# Nanobody variants against a RelE/ParE family toxin

The target is a type II toxin-antitoxin system RelE/ParE family toxin from Hyphomicrobiales.

Target sequence: MKLRFTPRAVESIAAIADYIRLHNPAAAQRVRAAIYASLQDIVLFPNVGRPQRTKGVRKFVTPRYSYLIYYTVDDAANEIVILSVRHPAQEREHDDA

Starting nanobody, numbered sequentially rather than by an antibody scheme: QVQLVESGGGLVQAGGSLRLSCAASGSTSSIKLMGWYRQAPGKQRELVAAIDIDGTTNYGDFVKGRFTISRGNAKNTVYLQMNSLSVEDTAVYYCAALSITPSFRGHVYWGQGTQVTVSS

The two are predicted to dock like this:
Amino acid sequence: MKLRFTPRAVESIAAIADYIRLHNPAAAQRVRAAIYASLQDIVLFPNVGRPQRTKGVRKFVTPRYSYLIYYTVDDAANEIVILSVRHPAQEREHDDA
Amino acid sequence: QVQLVESGGGLVQAGGSLRLSCAASGSTSSIKLMGWYRQAPGKQRELVAAIDIDGTTNYGDFVKGRFTISRGNAKNTVYLQMNSLSVEDTAVYYCAALSITPSFRGHVYWGQGTQVTVSS
Repeated sequence: MKLRFTPRAVESIAAIADYIRLHNPAAAQRVRAAIYASLQDIVLFPNVGRPQRTKGVRKFVTPRYSYLIYYTVDDAANEIVILSVRHPAQEREHDDA
Repeated sequence: QVQLVESGGGLVQAGGSLRLSCAASGSTSSIKLMGWYRQAPGKQRELVAAIDIDGTTNYGDFVKGRFTISRGNAKNTVYLQMNSLSVEDTAVYYCAALSITPSFRGHVYWGQGTQVTVSS
């Protein structure tokens, strides 16, 4: 099964790399390696991620550092499509409204 | 295409050691991560160890410091040093490689597996 990244996914990975270099540079390589290992797991087990409200979208949480990988499985194209990668804090905004 | 060839598996007594090797050939310039998975009968394949292009490693929780992944000088070969082996480590060990091209297309390649059998 093939792996493809949307332009948004590429941008989100770059933003994470910049964030890590600023806030925890010692962990930057470890986080990247954990993301890559999670991508291998997703290709091996395409349904491992938790289904999301958007139909077809799944979320995988990396075992270390808890980064969020959003993806879809395109069975017809035999592809995993990576939609974005996000830091856990980016998903949990506290809104008083 | 990337091809992966494992070697070094076999029979070993509990408490013993083995060293697995995996050589990658073909279109290897886009490999971002190489590593080892294992699968025991009736179980799902699970991560043992992985190493990226910069030498950063990740291990499955069950490893607990007993195994060490390393990269050869040519960068297309990885090794898994397995120490303090127990019967629970008996499995087929698979080499895996994640390739991601500059155009952001990826593929995971698998070796055929090498059997590791630990006797008590």

Every structure and binding effect described here is computed, not measured.

1. The L33F mutation is predicted to compromise affinity for the target. In the starting design, L33 of CDR1 rests against Y36, A37 and Q40 on a target helix. With phenylalanine there, the complex cannot be modelled reliably, so the new contacts are unknown. The rigid ring may be too bulky for a space that suits leucine. The starting design remains the current lead.

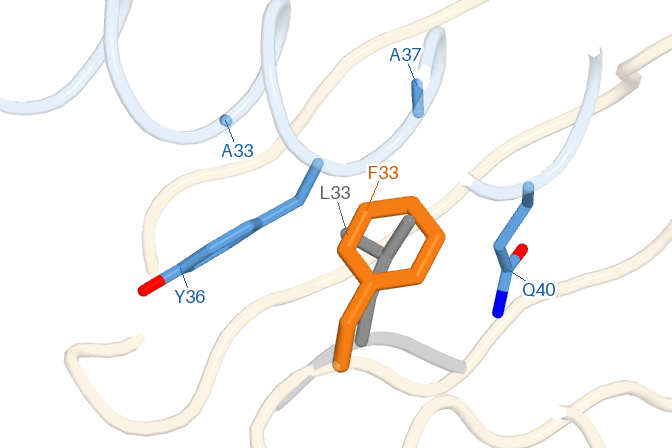
L33F beside target A33, Y36, A37 and Q40, with the old side chain gray, the new one orange and the target's residues blue. Throughout, dashed lines are the polar contacts of just the one model drawn; the text counts only contacts that most of the models share.

2. L98V: predicted binding deteriorates sharply versus the current lead. L98 in CDR3 lies against target Y36 and Q40, and its backbone forms a hydrogen bond to that same glutamine. The valine candidate has no dependable binding geometry. Valine is also hydrophobic, but it is shorter and branches next to the backbone, which suggests that this position needs leucine's reach and shape.

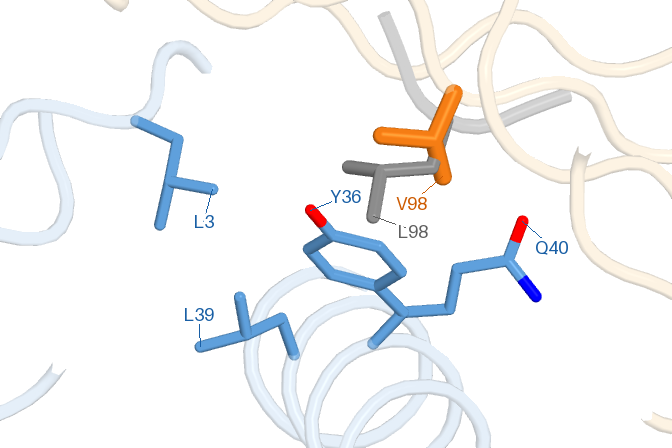
L98V overlaid on the earlier design's pose, with target L3, Y36, L39 and Q40.

3. Due to A96N, the modelled interaction is reinforced. A96, at the base of CDR3, only grazes target Q40, whereas asparagine reaches it with a hydrogen bond. Side-chain amides can both donate and accept such bonds, so asparagine and glutamine pair readily. Elsewhere, binder D52 loses its packing against target A33, a cost the new bond appears to outweigh. This candidate becomes the current lead.

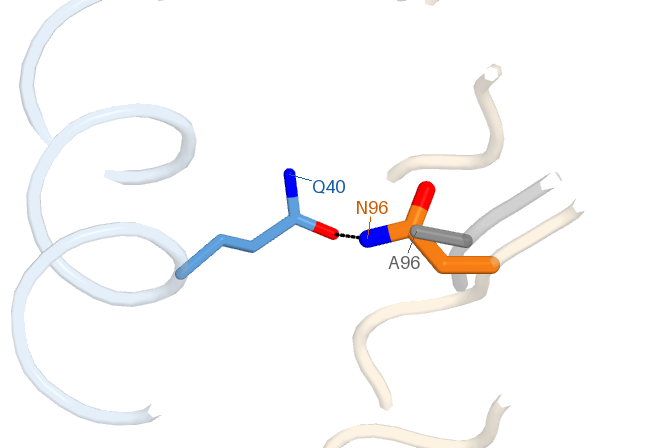
A96N and target Q40.

4. The I100W mutation severely compromises predicted affinity. I100 in CDR3 nestles against two aromatic target residues, F5 on a strand and Y36 on the helix. With tryptophan, the nanobody cannot be placed on the target with any certainty. The likely reason is that the large indole does not fit where isoleucine sits, and the edit is dropped.

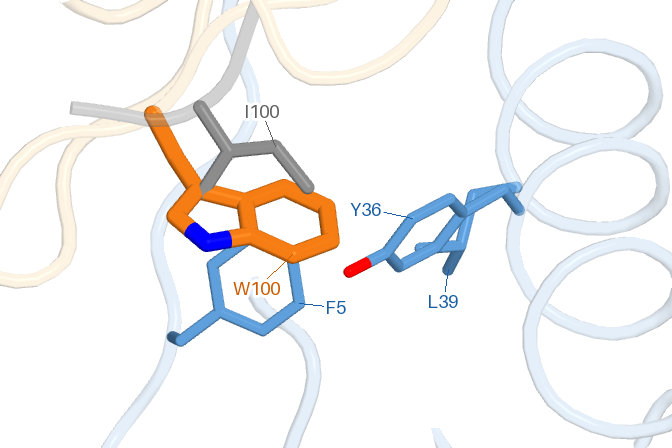
I100W with target F5, Y36 and L39.

5. N96Y: computed binding falls far below that of the current lead. The edit removes the asparagine that hydrogen-bonds to target Q40, and no trustworthy complex emerges. Tyrosine can form hydrogen bonds too, but its hydroxyl lies at the far end of a large ring, probably too far out for a partner this close.

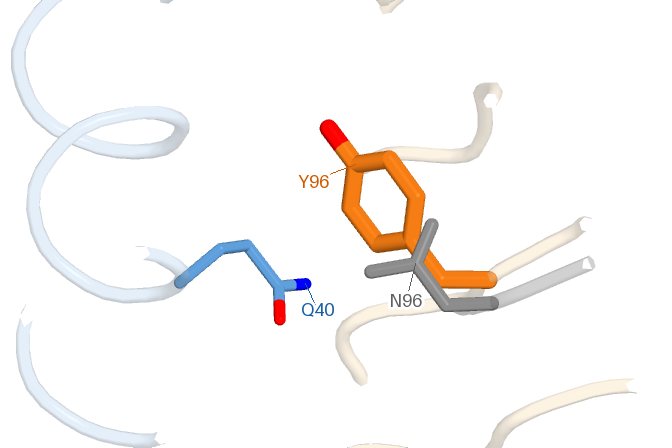
N96Y and target Q40.

6. Due to V108S, the predicted interaction is undermined. V108 in CDR3 packs against target Q40 and V43, and serine trades that packing for a hydrogen bond to Q40. Two framework contacts also disappear: the hydrogen bond from binder Y37 to target D41, and the contact of binder W110 with target L44. Valine may help seat this whole side of the nanobody, a role the added hydrogen bond does not seem to replace. V108 stays.

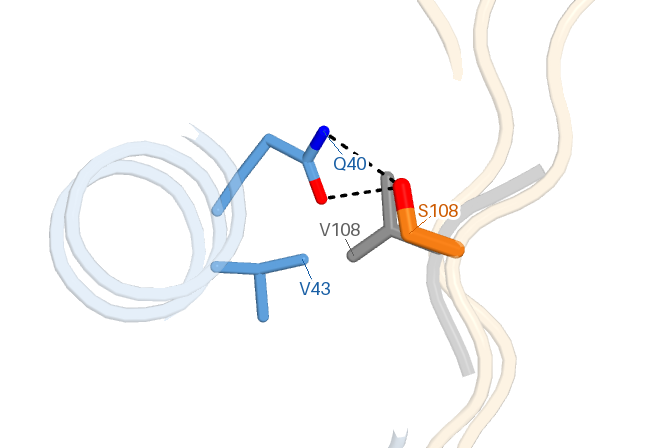
V108S with target Q40 and V43.

7. The N96F mutation is expected to weaken affinity greatly. Phenylalanine's side chain cannot reproduce asparagine's hydrogen bond to target Q40, and the candidate's binding mode is unresolved. Since tyrosine fares similarly despite its hydroxyl, ring bulk at the base of CDR3 is a plausible shared problem.

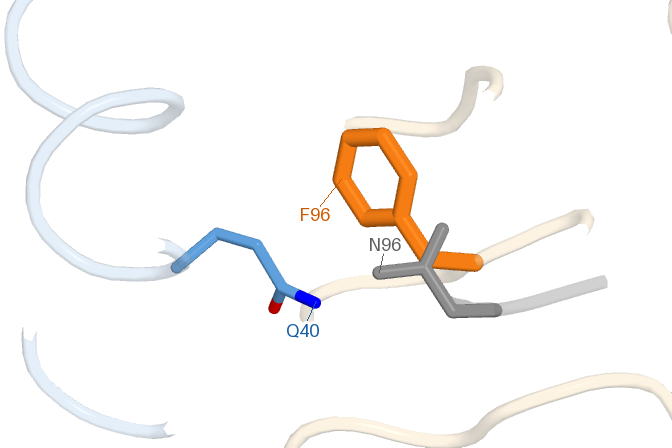
N96F and target Q40.

8. F104V: modelled binding deteriorates versus the current lead. F104 in CDR3 makes a backbone-to-backbone hydrogen bond with target F5, and packs against that residue and target V10. Valine keeps all of these contacts, so no lost partner explains the result. Its short, branched side chain may simply cover the hydrophobic patch less fully. Phenylalanine is retained.

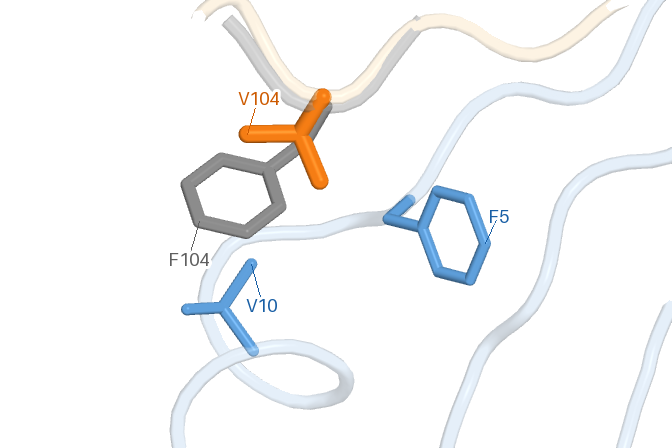
F104V with target F5 and V10.

9. Due to K32L, the computed interaction is badly undermined. K32 in CDR1 leans on target Y36, while the leucine candidate yields no credible placement. Lysine can lay its long, flexible chain along an aromatic ring and leave its charged tip in water. Branched leucine may be unable to copy that arrangement, despite being more hydrophobic.

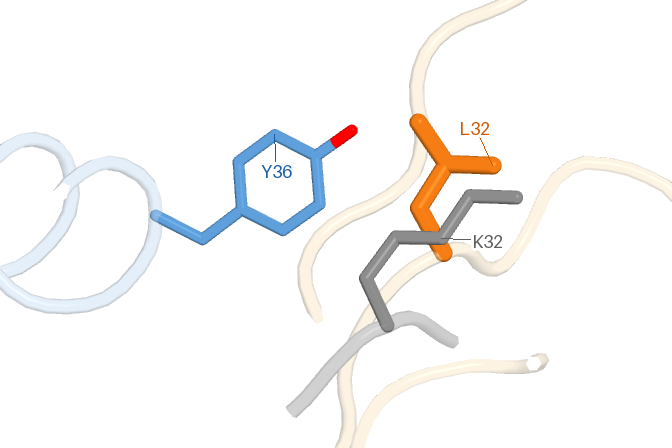
K32L and target Y36.

10. The H107V mutation boosts predicted affinity for the target. H107 in CDR3 packs against target K2, which valine only brushes, so the contacts do not account for the gain. One possibility is that valine's preference for extended backbone conformations steadies the loop where the neighboring binder G106 pairs with target L3. The edit joins A96N in the current lead.

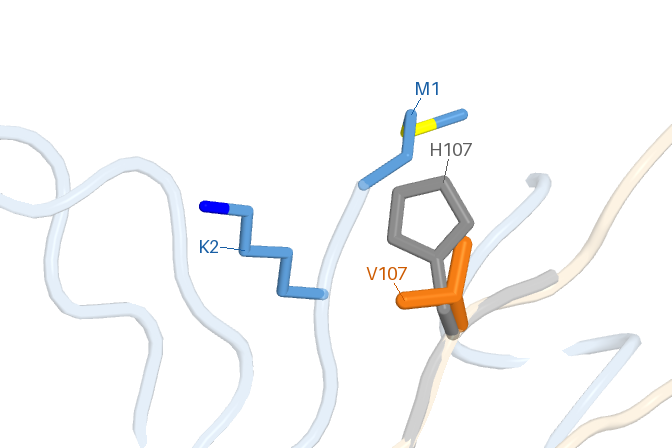
H107V with target M1 and K2.

11. F104M: predicted binding holds steady versus the current lead. Methionine preserves the backbone hydrogen bond with target F5 and the packing against target F5 and V10. Taken with the valine result, this suggests that the position needs a hydrophobic side chain of sufficient length, though not necessarily a ring. With no clear gain, the current lead keeps F104.

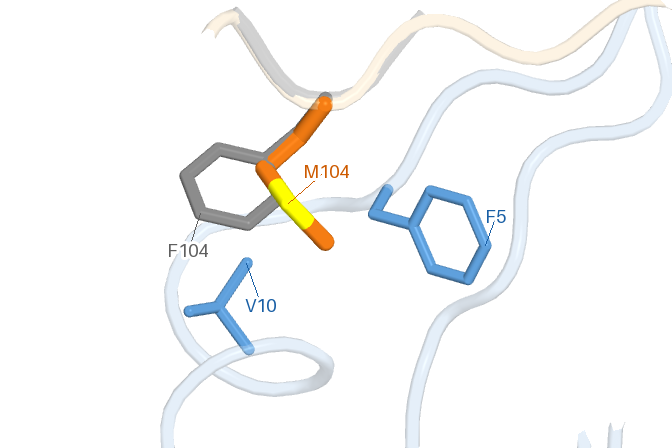
F104M with target F5 and V10.

12. Due to N96Q, the modelled interaction is greatly weakened. Glutamine offers the same amide that asparagine uses to bond with target Q40, one methylene farther out, yet the bound arrangement becomes uncertain. Alongside the two aromatic candidates, this points to a tight limit on side-chain size at binder position 96.

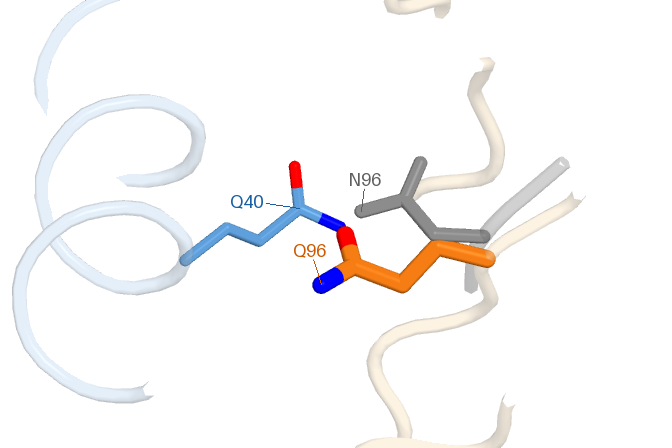
N96Q and target Q40.

13. The G106Y mutation is predicted to compromise affinity severely. G106 in CDR3 forms a main-chain hydrogen bond with the backbone of target L3, bringing the loop close to the target strand. The tyrosine candidate gives no reliable complex. A side chain here may crowd the target, or the loop may need backbone angles that glycine adopts most easily.

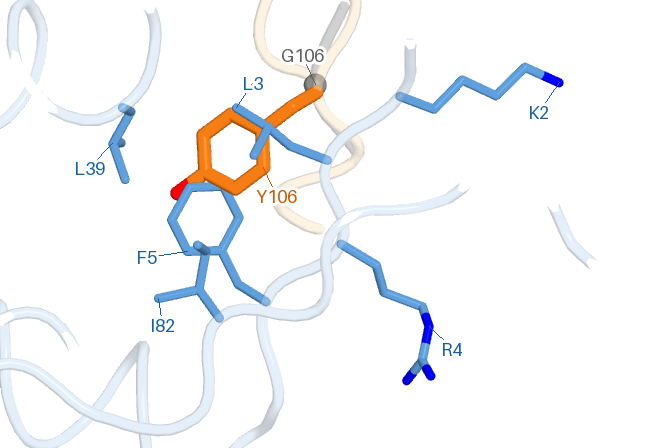
G106Y overlaid on the earlier design's pose, with target K2, L3, R4, F5, L39 and I82.

14. I100T: computed binding deteriorates steeply versus the current lead. Threonine branches as isoleucine does, but it is shorter and carries a hydroxyl. Its contacts cannot be assigned with confidence. A small polar group is presumably a poor substitute for the hydrocarbon that lies against the rings of target F5 and Y36.

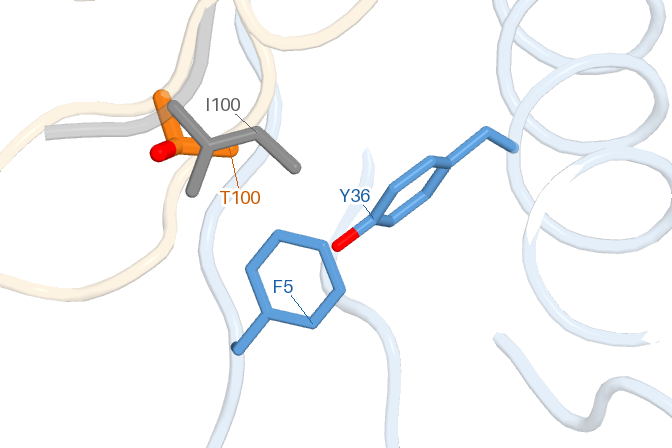
I100T overlaid on the earlier design's pose, with target F5 and Y36.

15. Due to I100V, the predicted interaction is undermined. Valine, one carbon smaller than isoleucine, loses contact with target Y36 and only just reaches target F5. The penalty is milder than with threonine or tryptophan, consistent with a site that wants both nonpolar character and a close match in size. I100 stays.

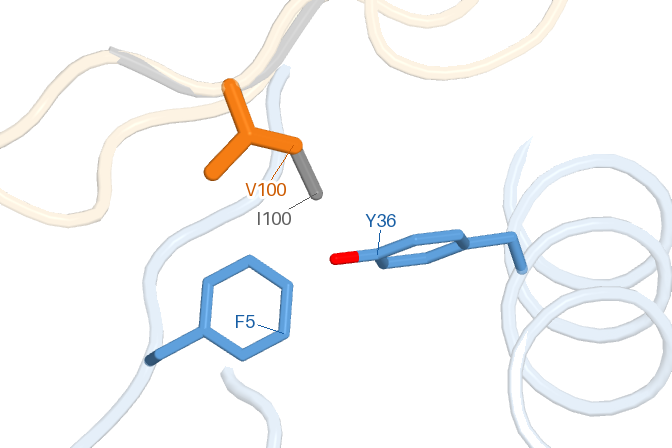
I100V with target F5 and Y36.

16. The G106M mutation sharply reduces expected affinity. Glycine's backbone pairing with target L3 can no longer be confirmed, because the candidate has no well-defined position on the target. Flexible methionine incurs a large penalty just as tyrosine does, which supports the idea that the position depends on glycine's small size or backbone freedom.

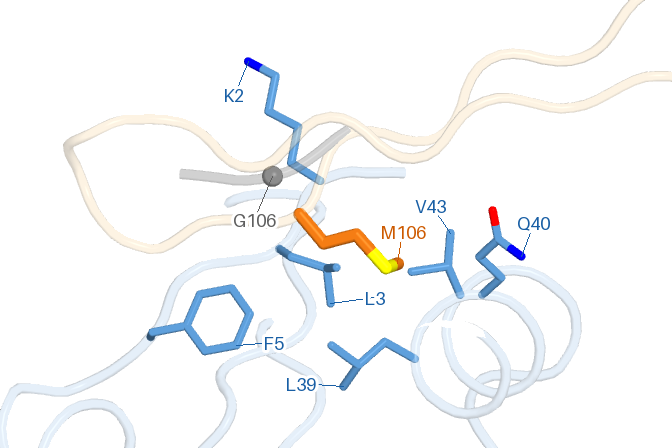
G106M overlaid on the earlier design's pose, with target K2, L3, F5, L39, Q40 and V43.

17. D52N: modelled binding deteriorates versus the current lead. D52 in CDR2 forms a salt bridge with target R32. Asparagine, similar in shape but neutral, gives up that bridge and rests against target A33 instead. The negative charge therefore seems to matter, even though binder D54 also engages the same arginine in the current lead. Aspartate is kept.

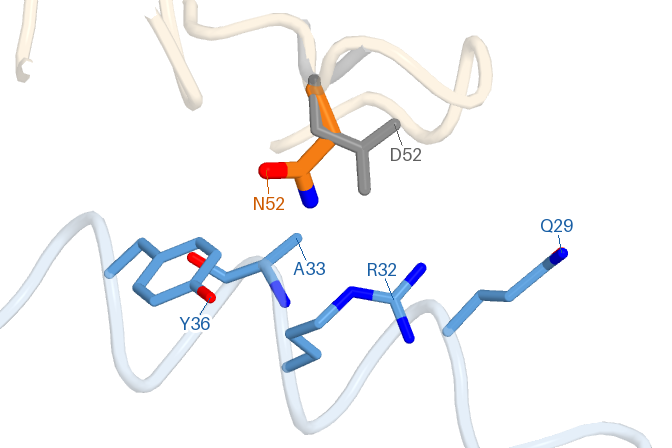
D52N with target Q29, R32, A33 and Y36.

18. The N58L mutation greatly boosts predicted affinity for the target. N58 in CDR2 only skims target A33, A34 and A37, whereas leucine packs against A33. Binder Y37 also gains a hydrogen bond to target Q40. The alanines form a nonpolar patch on the helix that probably suits leucine better than an amide, and the added framework bond may contribute too. The edit is carried forward.

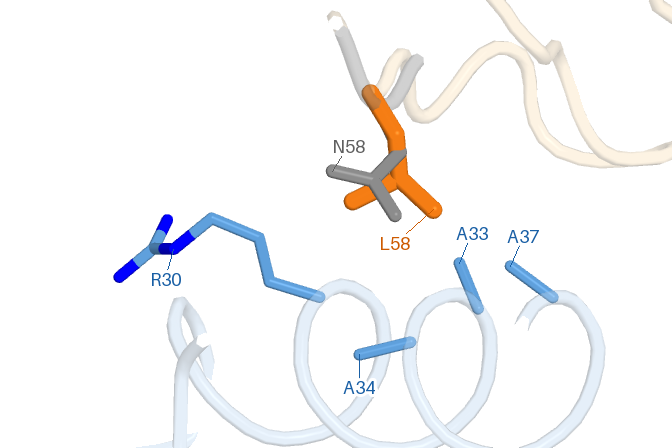
N58L with target R30, A33, A34 and A37.

The best design overall combines N58L, A96N and H107V. It is predicted to bind far better than the starting nanobody, and its interface is modelled with confidence.

Final sequence: QVQLVESGGGLVQAGGSLRLSCAASGSTSSIKLMGWYRQAPGKQRELVAAIDIDGTTLYGDFVKGRFTISRGNAKNTVYLQMNSLSVEDTAVYYCNALSITPSFRGVVYWGQGTQVTVSS

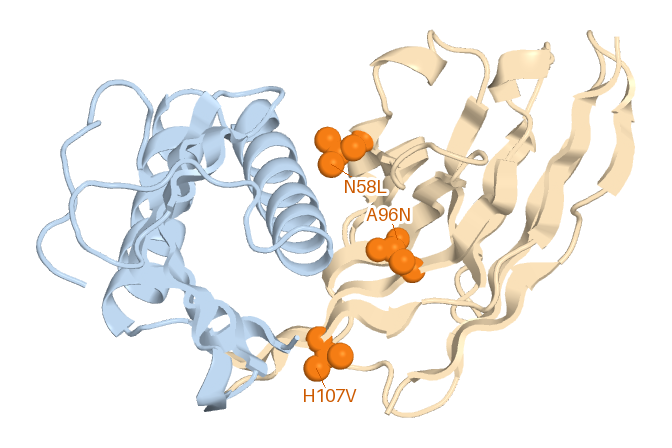
The whole final complex, with the target pale blue, the binder pale orange and the side chains of N58L, A96N and H107V as orange spheres.

Along the target helix, the predictions favor closely fitted packing with a few well-placed polar partners. Binder L58 covers target A33, while binder K32, L33, L98 and I100 gather around target Y36. Leucine is preferred at binder positions 33, 58 and 98, lysine at 32 and isoleucine at 100. Target Q40 is best served by the short amide of binder N96, and target R32 by a negative charge at binder position 52.

Along the target strand, the predictions favor backbone pairing with target L3 and F5. On the binder, that goes with glycine at 106, a sizeable hydrophobic residue such as phenylalanine or methionine at 104, and valine over histidine at 107. Nearby, binder V108 supplies nonpolar packing against target V43. The final model also has framework contacts, including binder Y37 with target Q40 and D41, binder W110 with target L44, and binder D61 with target R64, though no edit tests these directly.

The predictions disfavor aromatic bulk at binder positions 33, 96 and 100, a longer amide at 96, and large side chains at 106. They also argue against shortening 98, 100 or 104 to valine, putting small polar residues at 100 or 108, replacing K32 with leucine, and neutralizing D52. At positions 96, 98 and 100, even a one-carbon difference is enough to lower predicted binding.